Client: A tryptophan sits on a strand of my target, a C-type lysozyme inhibitor domain-containing protein, with several glutamates nearby. What does this site want from a nanobody?

The target is: MAPTSIRLPEPFIGRWDASPEACKATSEMRLIITQTGLTFWESAGRISAVTITRPDDVTVQADFSGEGEQWQRRLHLVLSADNQTLTIDDGKGGVRKRCP

The starting nanobody is: QVQLVESGGGLVQTGGSLRLSCAASGRTSSIRLMGWFRQAPGKEREFVSSIYRATGRTFYANSVKGRFTISRDNAKNTVYLQMNSLKAEDTAVYYCAAQEGIFGLLMEPQGYDYWGQGTQVTVSS

In silico complex, binder last:
């Protein structure tokens, strides 16, 4: 069983969007990941737990709010080998590129 | 588990109107966003409209803005698509869809967790 913590591997941290071009706009794919949270276009999650399967393969538990709703969700985050592509929930949560 | 059932499709002449309904049942409290997609023969499923459950904020594809109106009735777990000024290019199977979270992808089919069986809309001239 992988260790549980509230600290993400550093390569997950940063700005993500659909493409490098989208990084400059209000894209619905925008995502900002910090050690404390995930900020999507119209929702934000406060990280409550991180389970690390591999340095590039983690599960994040977070308390989300957005558009008048609140909910809890686990998200599976996987990085590509070059740390430039982020896949959430095997693609159901989108595939994003790192912003410069 | 959530089930989505569409109704209200049919045959209508150009310039006419139809109202589609989509009733959600099951564990509907998990749904944050509902919407409509459509698929014409030989084409990919495309975004039409969506609405946030709690705030009622709406979104529309450019091709339907001003002609289609999405609304919801949370007490009935139902969303509606009022389609006015229908054109031949609106002919398609219309699918209801629902998303459990708000993670973007409101215009992309992969962002939606649940789908209805679809209802045919045919616009004849």
């Amino acid at each position: 069983m992988a260790p549980t913590s509230i600290r993400l591997p550093e390569p997950f941290i940063g700005r993500w969007d659909a493409s490098p071009e989208a990084c400059k706009a209000t894209s619905e794919m925008r995502l900002i990941i910090t050690q404390t949270g995930l900020t999507f276009w119209e929702s934000a999650g406060r990280i409550s737990a991180v389970t690390i399967t591999r340095p590039d393969d983690v599960t994040v538990q977070a308390d989300f709010s957005g558009e008048g709703e609140q909910w809890q969700r686990r998200l599976h985050l996987v990085l590509s080998a070059d740390n430039q592509t982020l896949t959430i929930d095997d693609g159901k949560g989108g595939v994003r590129k790192r912003c410069p | 588990q959530v089930q989505l059932v569409e109704s209200g499709g049919g045959l209508v002449q150009t310039g006419g109107s139809l109202r589609l309904s989509c009733a959600a049942s099951g564990r509907t409290s998990s749904i944050r966003l509902m919407g409509w997609f459509r698929q014409a023969p030989g084409k990919e499923r495309e975004f039409v409209s969506s609405i946030y459950r709690a705030t009622g904020r709406t979104f529309y594809a450019n091709s339907v803005k001003g002609r289609f109106t999405i609304s919801r009735d949370n007490a009935k777990n139902t969303v509606y698509l009022q389609m006015n000024s229908l054109k031949a290019e609106d002919t398609a199977v219309y699918y209801c869809a629902a998303q459990e979270g708000i993670f973007g992808l409101l215009m992309e089919p992969q962002g939606y967790d649940y789908w209805g069986q679809g209802t045919q809309v045919t616009v004849s001239s």

Consultant: That tryptophan is the target's W71, with each chain numbered sequentially rather than by an antibody scheme. All structures and outcomes here are computed, not measured in a lab. Each variant is made from the best design so far, the incumbent, and compared with it.

Client: The binder's G111, in CDR3, only brushes target K92. What does G111Q do?

Consultant: It scores below the starting design, which stays. No reliable pose emerges, so I can only suggest that the loop needs a small or flexible residue here.

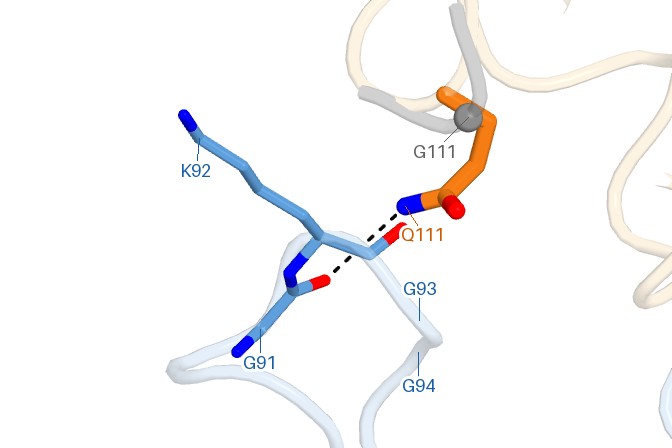
G111Q is shown near target G91, K92, G93 and G94, with the old residue gray, the new one orange and the target blue. Here and below, any dashes link polar atoms that lie close in one sampled model; the text follows the consensus of the predictions, so the two can differ.

Client: And I102L? This CDR3 isoleucine lies against target E42, S43, G66, E67 and W71, and its backbone hydrogen-bonds to S43.

Consultant: The modelled interface improves, and I102L is carried forward. Leucine keeps the S43 bond and W71 packing, while binder R32 loses a hydrogen bond to target Q70's backbone. These contacts don't explain the gain.

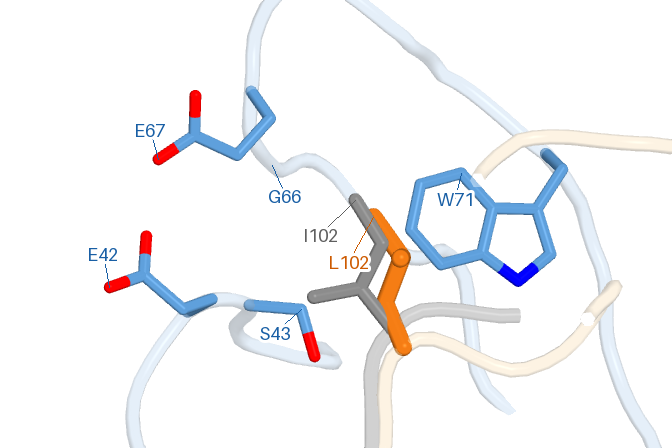
I102L is shown among target E42, S43, G66, E67 and W71.

Client: What about R32T, Y52S and Q110E together? R32 in CDR1 rests on target E69 and W71, Y52 in CDR2 on E67, and Q110 in CDR3 grazes G91 and K92.

Consultant: Predicted binding is much weaker, with no dependable pose. Shortening two large side chains probably removes packing, but no single substitution can be blamed.

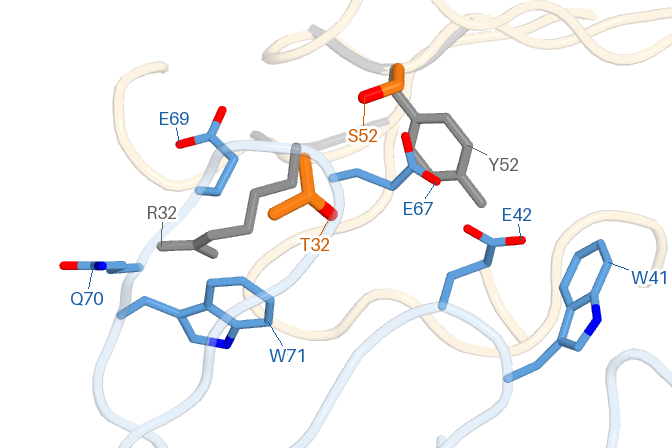
Y52S and R32T are overlaid on the earlier pose, near target E42, E67, E69 and W71.

Client: F103 in CDR3 contacts target F40, R73, L75 and G93, with a backbone hydrogen bond to R96. How does F103P fare?

Consultant: The calculation disfavors it. Proline touches target F40 and F64, and binder G101 gains a backbone bond to W71. Binder L102 trades target S43 and W71 for R73 and K92. Proline's rigid ring and missing amide hydrogen probably reshape the loop, costing the R96 bond.

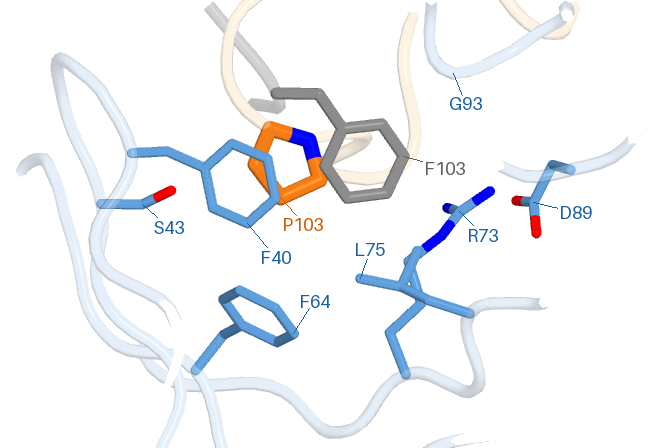
F103P is shown with target F40, F64, R73 and L75.

Client: Suppose we combine T55N, E100K and Y112I. T55 in CDR2 packs and hydrogen-bonds with target E67. In CDR3, E100 skims target W71 and R73, and Y112 skims K92.

Consultant: The modelled interface deteriorates sharply, and the binder has no trustworthy placement. Either disturbing the E67 bond or putting lysine near target R73 could contribute.

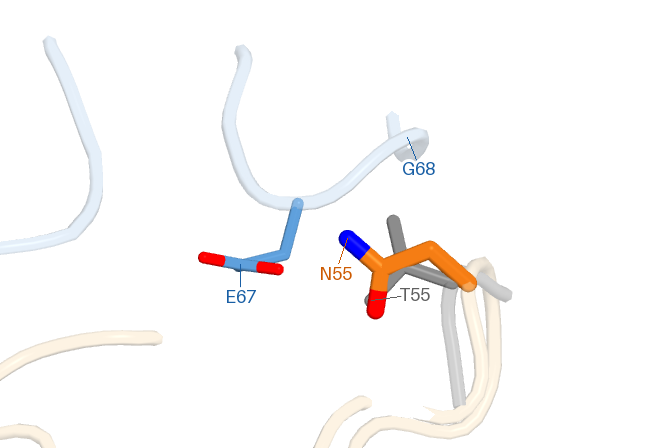
T55N is overlaid on the earlier pose, beside target E67 and G68.

Client: D113 in CDR3 forms a salt bridge with target K92. What happens with D113Q?

Consultant: It scores far below the incumbent, without a settled pose. Neutral glutamine cannot make that salt bridge, which suggests the charge pair helps anchor the loop.

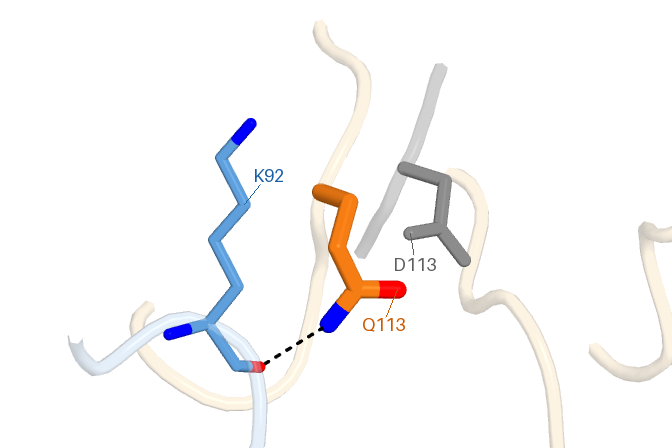
D113Q is shown beside target K92.

Client: And A54N, where the CDR2 alanine lies against target G68 and E69?

Consultant: It is predicted to diminish binding. Asparagine keeps both contacts and hydrogen-bonds to G68's backbone. Binder L102 gains target G66, but binder L106 loses target W41. The new bond may not repay the cost of stripping water from an amide.

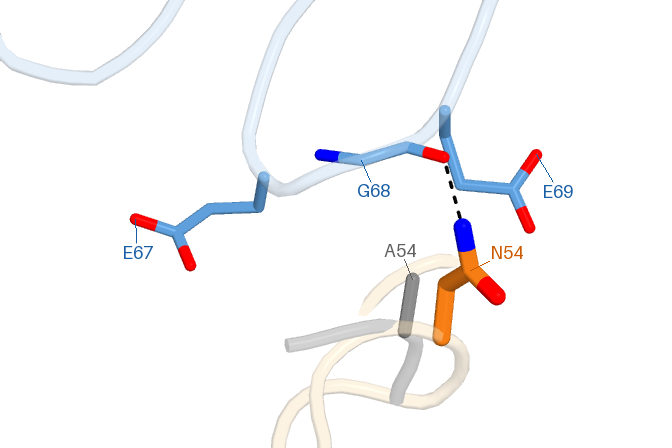
A54N is shown against target E67, G68 and E69.

Client: Binder Y52 leans on target E67. What does Y52R do?

Consultant: Predicted binding is far weaker, and the pose is uncertain. Although arginine complements the acid's charge, the tyrosine ring's shape may matter more.

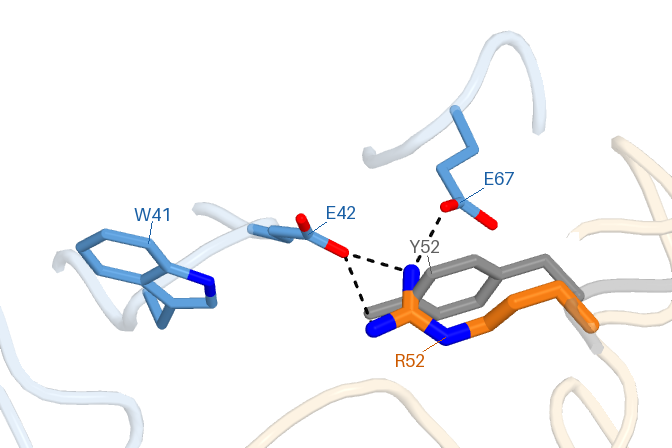
Y52R is shown near target W41, E42 and E67.

Client: How about L102N, F103L and L106I in CDR3? L102 meets target S43 and W71, F103 sits against F40, R73, L75 and G93, and L106 covers W41.

Consultant: This variant scores below the incumbent. N102 keeps leucine's contacts, and L103 loses only G93. I106 adds target E42 and a backbone bond to E28, while binder R32 and Q110 gain links to target E69 and K92, respectively. The contacts don't explain the decline, though a polar amide against W71 may be costly.

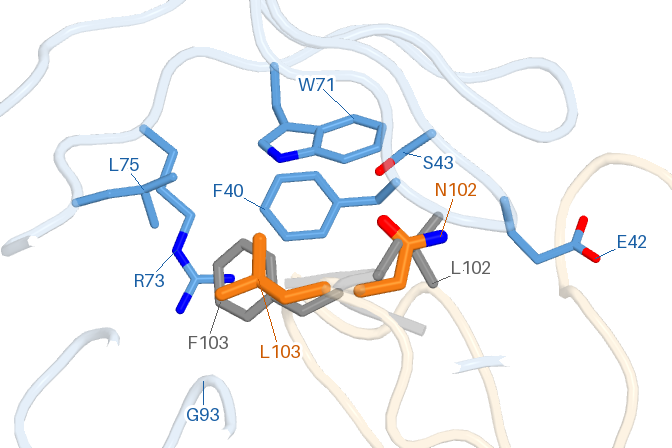
F103L and L102N are shown with target F40, S43, W71, R73 and L75.

Client: Take L102E, Y112W and D113Q. L102 rests on target W71 and bonds to S43, Y112 grazes target K92, and D113 pairs with that lysine.

Consultant: The calculation strongly disfavors them and gives no firm pose. D113Q was already damaging alone, so the other two can't be judged.

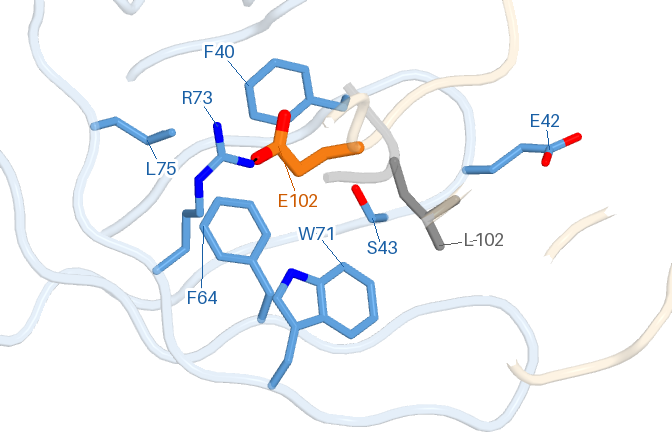
L102E is shown among target F40, E42, S43 and W71.

Client: What about Y52S alone, replacing the ring that lies on target E67?

Consultant: The modelled interface deteriorates badly, leaving no reliable pose. Neither serine nor arginine replaces tyrosine, which points to aromatic packing. This substitution could also account for the earlier result with R32T and Q110E.

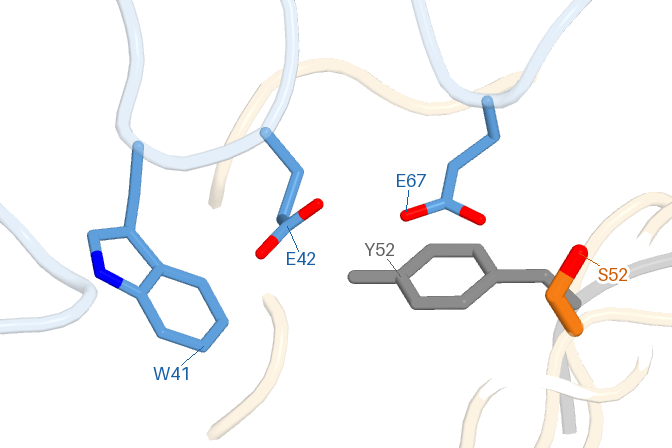
Y52S is shown beside target W41, E42 and E67.

Client: And Y52D, R53F and L106K? Y52 contacts target E67, its CDR2 neighbor R53 forms a salt bridge with E69, and L106 lies on W41.

Consultant: They score far below the incumbent, with placement unresolved. Each is suspect: an acid among acids, a forfeited salt bridge and a charge replacing a hydrophobic contact.

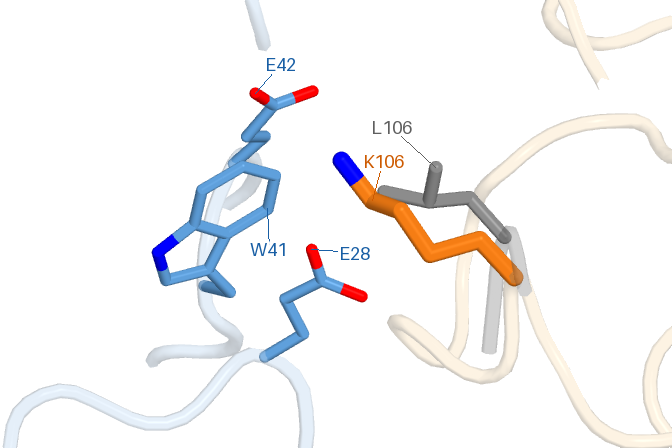
L106K is shown near target E28, W41 and E42.

Client: E108 in CDR3 has no consistent contact with the target. What does E108R do?

Consultant: It is predicted to boost binding greatly, and it joins I102L in the incumbent. Arginine forms a salt bridge with target E28 and packs against M29, while binder L106 also reaches E28. The starting glutamate sat near E28, so reversing the charge probably turns repulsion into attraction.

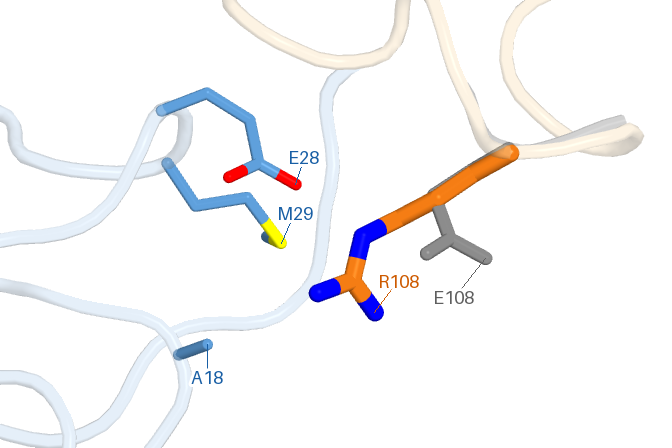
E108R is shown with target A18, E28 and M29.

Client: Binder T55 touches and hydrogen-bonds to target E67. How does T55S compare?

Consultant: Predicted binding is about the same, so the incumbent stays. Serine keeps both interactions and adds a backbone-to-backbone bond with E67. Threonine's methyl group seems dispensable.

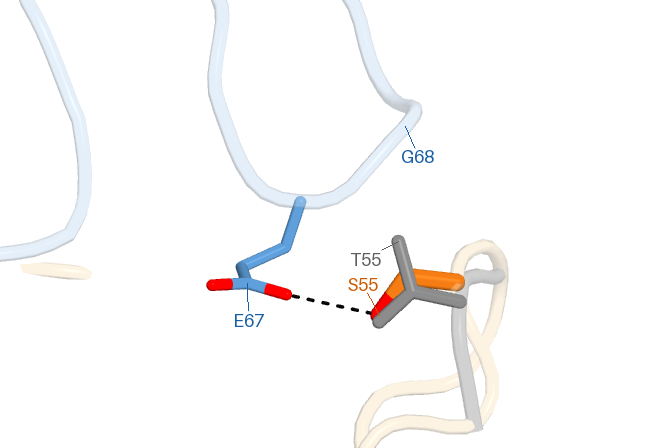
T55S is shown beside target E67 and G68.

Client: Consider L102F, G104N and L105F in CDR3. L102 contacts target E42, S43, E67 and W71, G104's backbone bonds to E42, and L105 lies against M29, G93 and G94.

Consultant: Predicted binding is much weaker, and no convincing pose appears. Three larger residues may overcrowd a closely fitted loop.

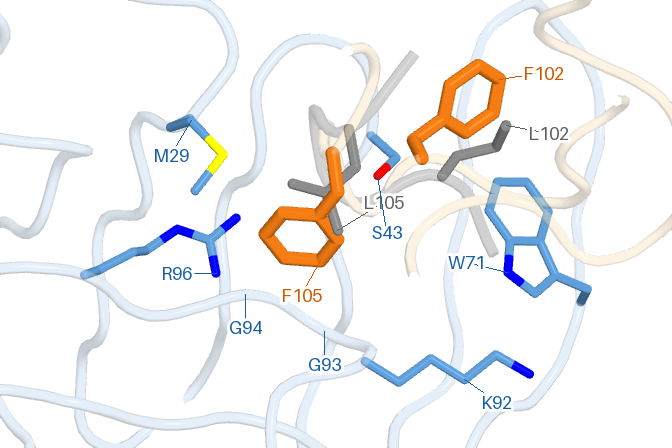
L102F and L105F are shown among target M29, S43, W71, G93 and G94.

Client: R57 in CDR2 makes a salt bridge with target E67. What about R57L?

Consultant: It is heavily disfavored by the calculation, and the pose is left in doubt. Leucine offers no charge, and this acidic loop likely needs a positive partner here.

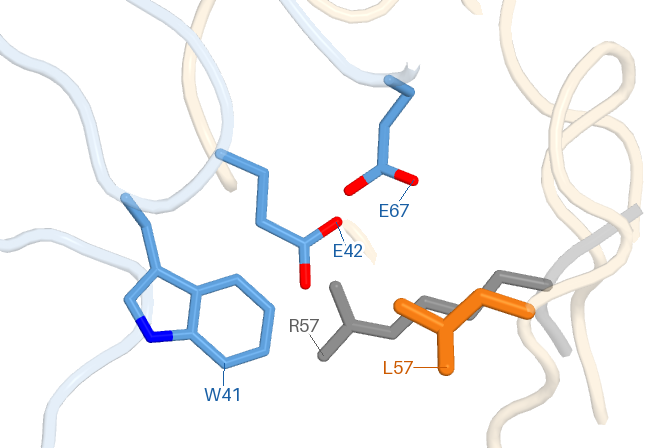
R57L is shown near target W41, E42 and E67.

Client: And F103I, L106F and G111S? F103 sits against target F40, F64, R73 and L75, L106 against E28 and W41, and G111 brushes K92.

Consultant: The modelled interface deteriorates markedly. F106 and S111 keep the old contacts. I103 retains F40 and its backbone bonds to target E42 and R96, but exchanges F64, R73 and L75 for G93. Branching near the backbone may fill that hydrophobic patch poorly, though this variant doesn't isolate the effect.

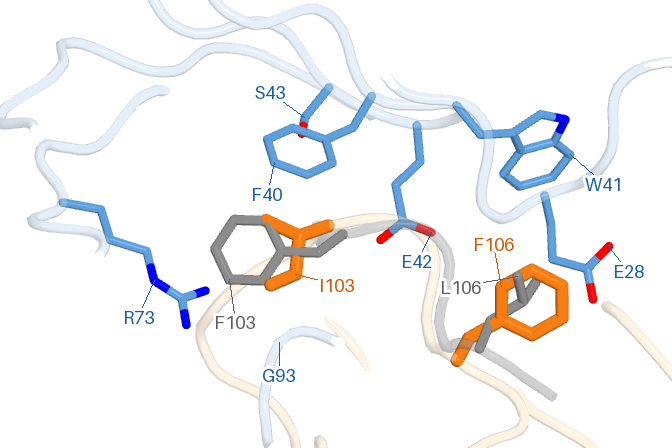
F103I and L106F are shown with target E28, F40, W41, R73 and G93.

Client: Binder G104 hydrogen-bonds through its backbone to target E42. What does G104Y give?

Consultant: It scores far below the incumbent. Tyrosine touches target G93, but the E42 bond goes. Binder F103, L106 and R108 lose, respectively, the R96 bond, E28 packing and M29 packing, although binder R57 gains a salt bridge with E42. The bulky ring probably displaces CDR3.

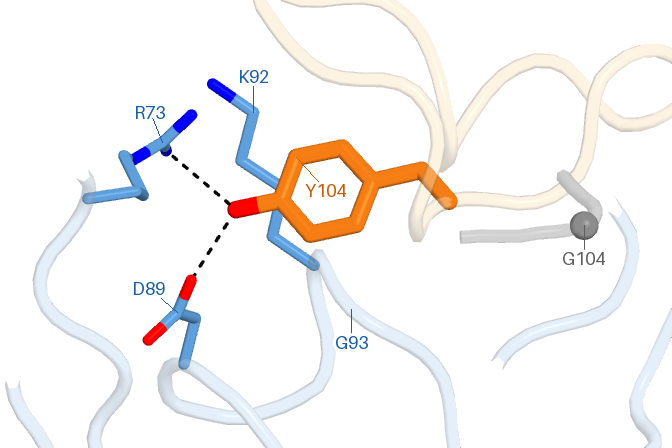
G104Y is shown near target R73, D89, K92 and G93, with the old binder overlaid on the new pose.

Client: What about T55S, G101A and F103L? T55 bonds to target E67, G101 in CDR3 grazes R73, and F103 contacts F40, F64, R73 and L75.

Consultant: Predicted binding is stronger, and all three are kept. S55 again adds the backbone bond with E67. A101 packs against R73, which L103 gives up while holding F40, F64, L75 and its backbone bonds. T55S alone changed little, so the CDR3 pair plausibly contributes, but their shares can't be separated.

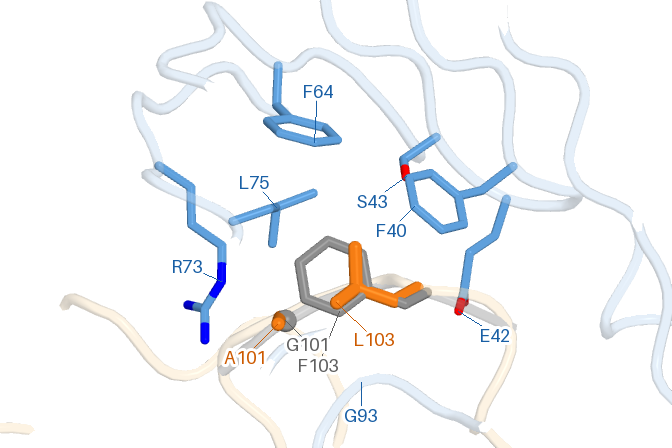
F103L and G101A are shown among target F40, F64, R73 and L75.

Client: Which design comes out best overall?

Consultant: The one carrying T55S, G101A, I102L, F103L and E108R. It scores far above the start, and its interface is predicted with confidence.

Its sequence is: QVQLVESGGGLVQTGGSLRLSCAASGRTSSIRLMGWFRQAPGKEREFVSSIYRASGRTFYANSVKGRFTISRDNAKNTVYLQMNSLKAEDTAVYYCAAQEALLGLLMRPQGYDYWGQGTQVTVSS

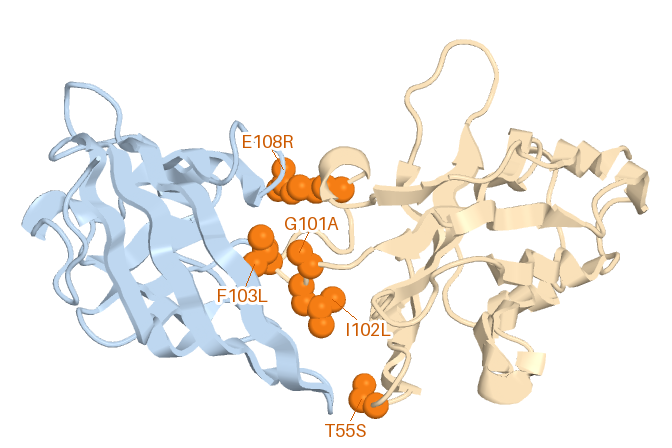
The whole final complex is shown with the target pale blue, the binder pale orange and side chains that differ from the start as orange spheres.

Client: So what does this target want from a binder?

Consultant: The predictions favor a hydrophobic CDR3 with matched charges around it. Binder L102 lies on target W71, L103 on F40, F64 and L75, L105 on M29, and L106 on W41, with a small A101 against R73. Position 103 accepts phenylalanine or leucine, and the backbone of binder residues 102 to 104 bonds to target E42, S43 and R96.

Around that core, they favor binder R108 opposite target E28, R57 opposite E67, and D113 opposite K92. Target E67 also suits an aromatic binder Y52 and a small hydroxyl side chain at 55. Binder R32 and R53 pair with target E69, though neither is varied alone.

They disfavor breaking the salt bridges at binder 57 and 113, proline at 103, and larger residues at 54, 104 and 111. An extra hydrogen bond alone is no promise of stronger predicted binding.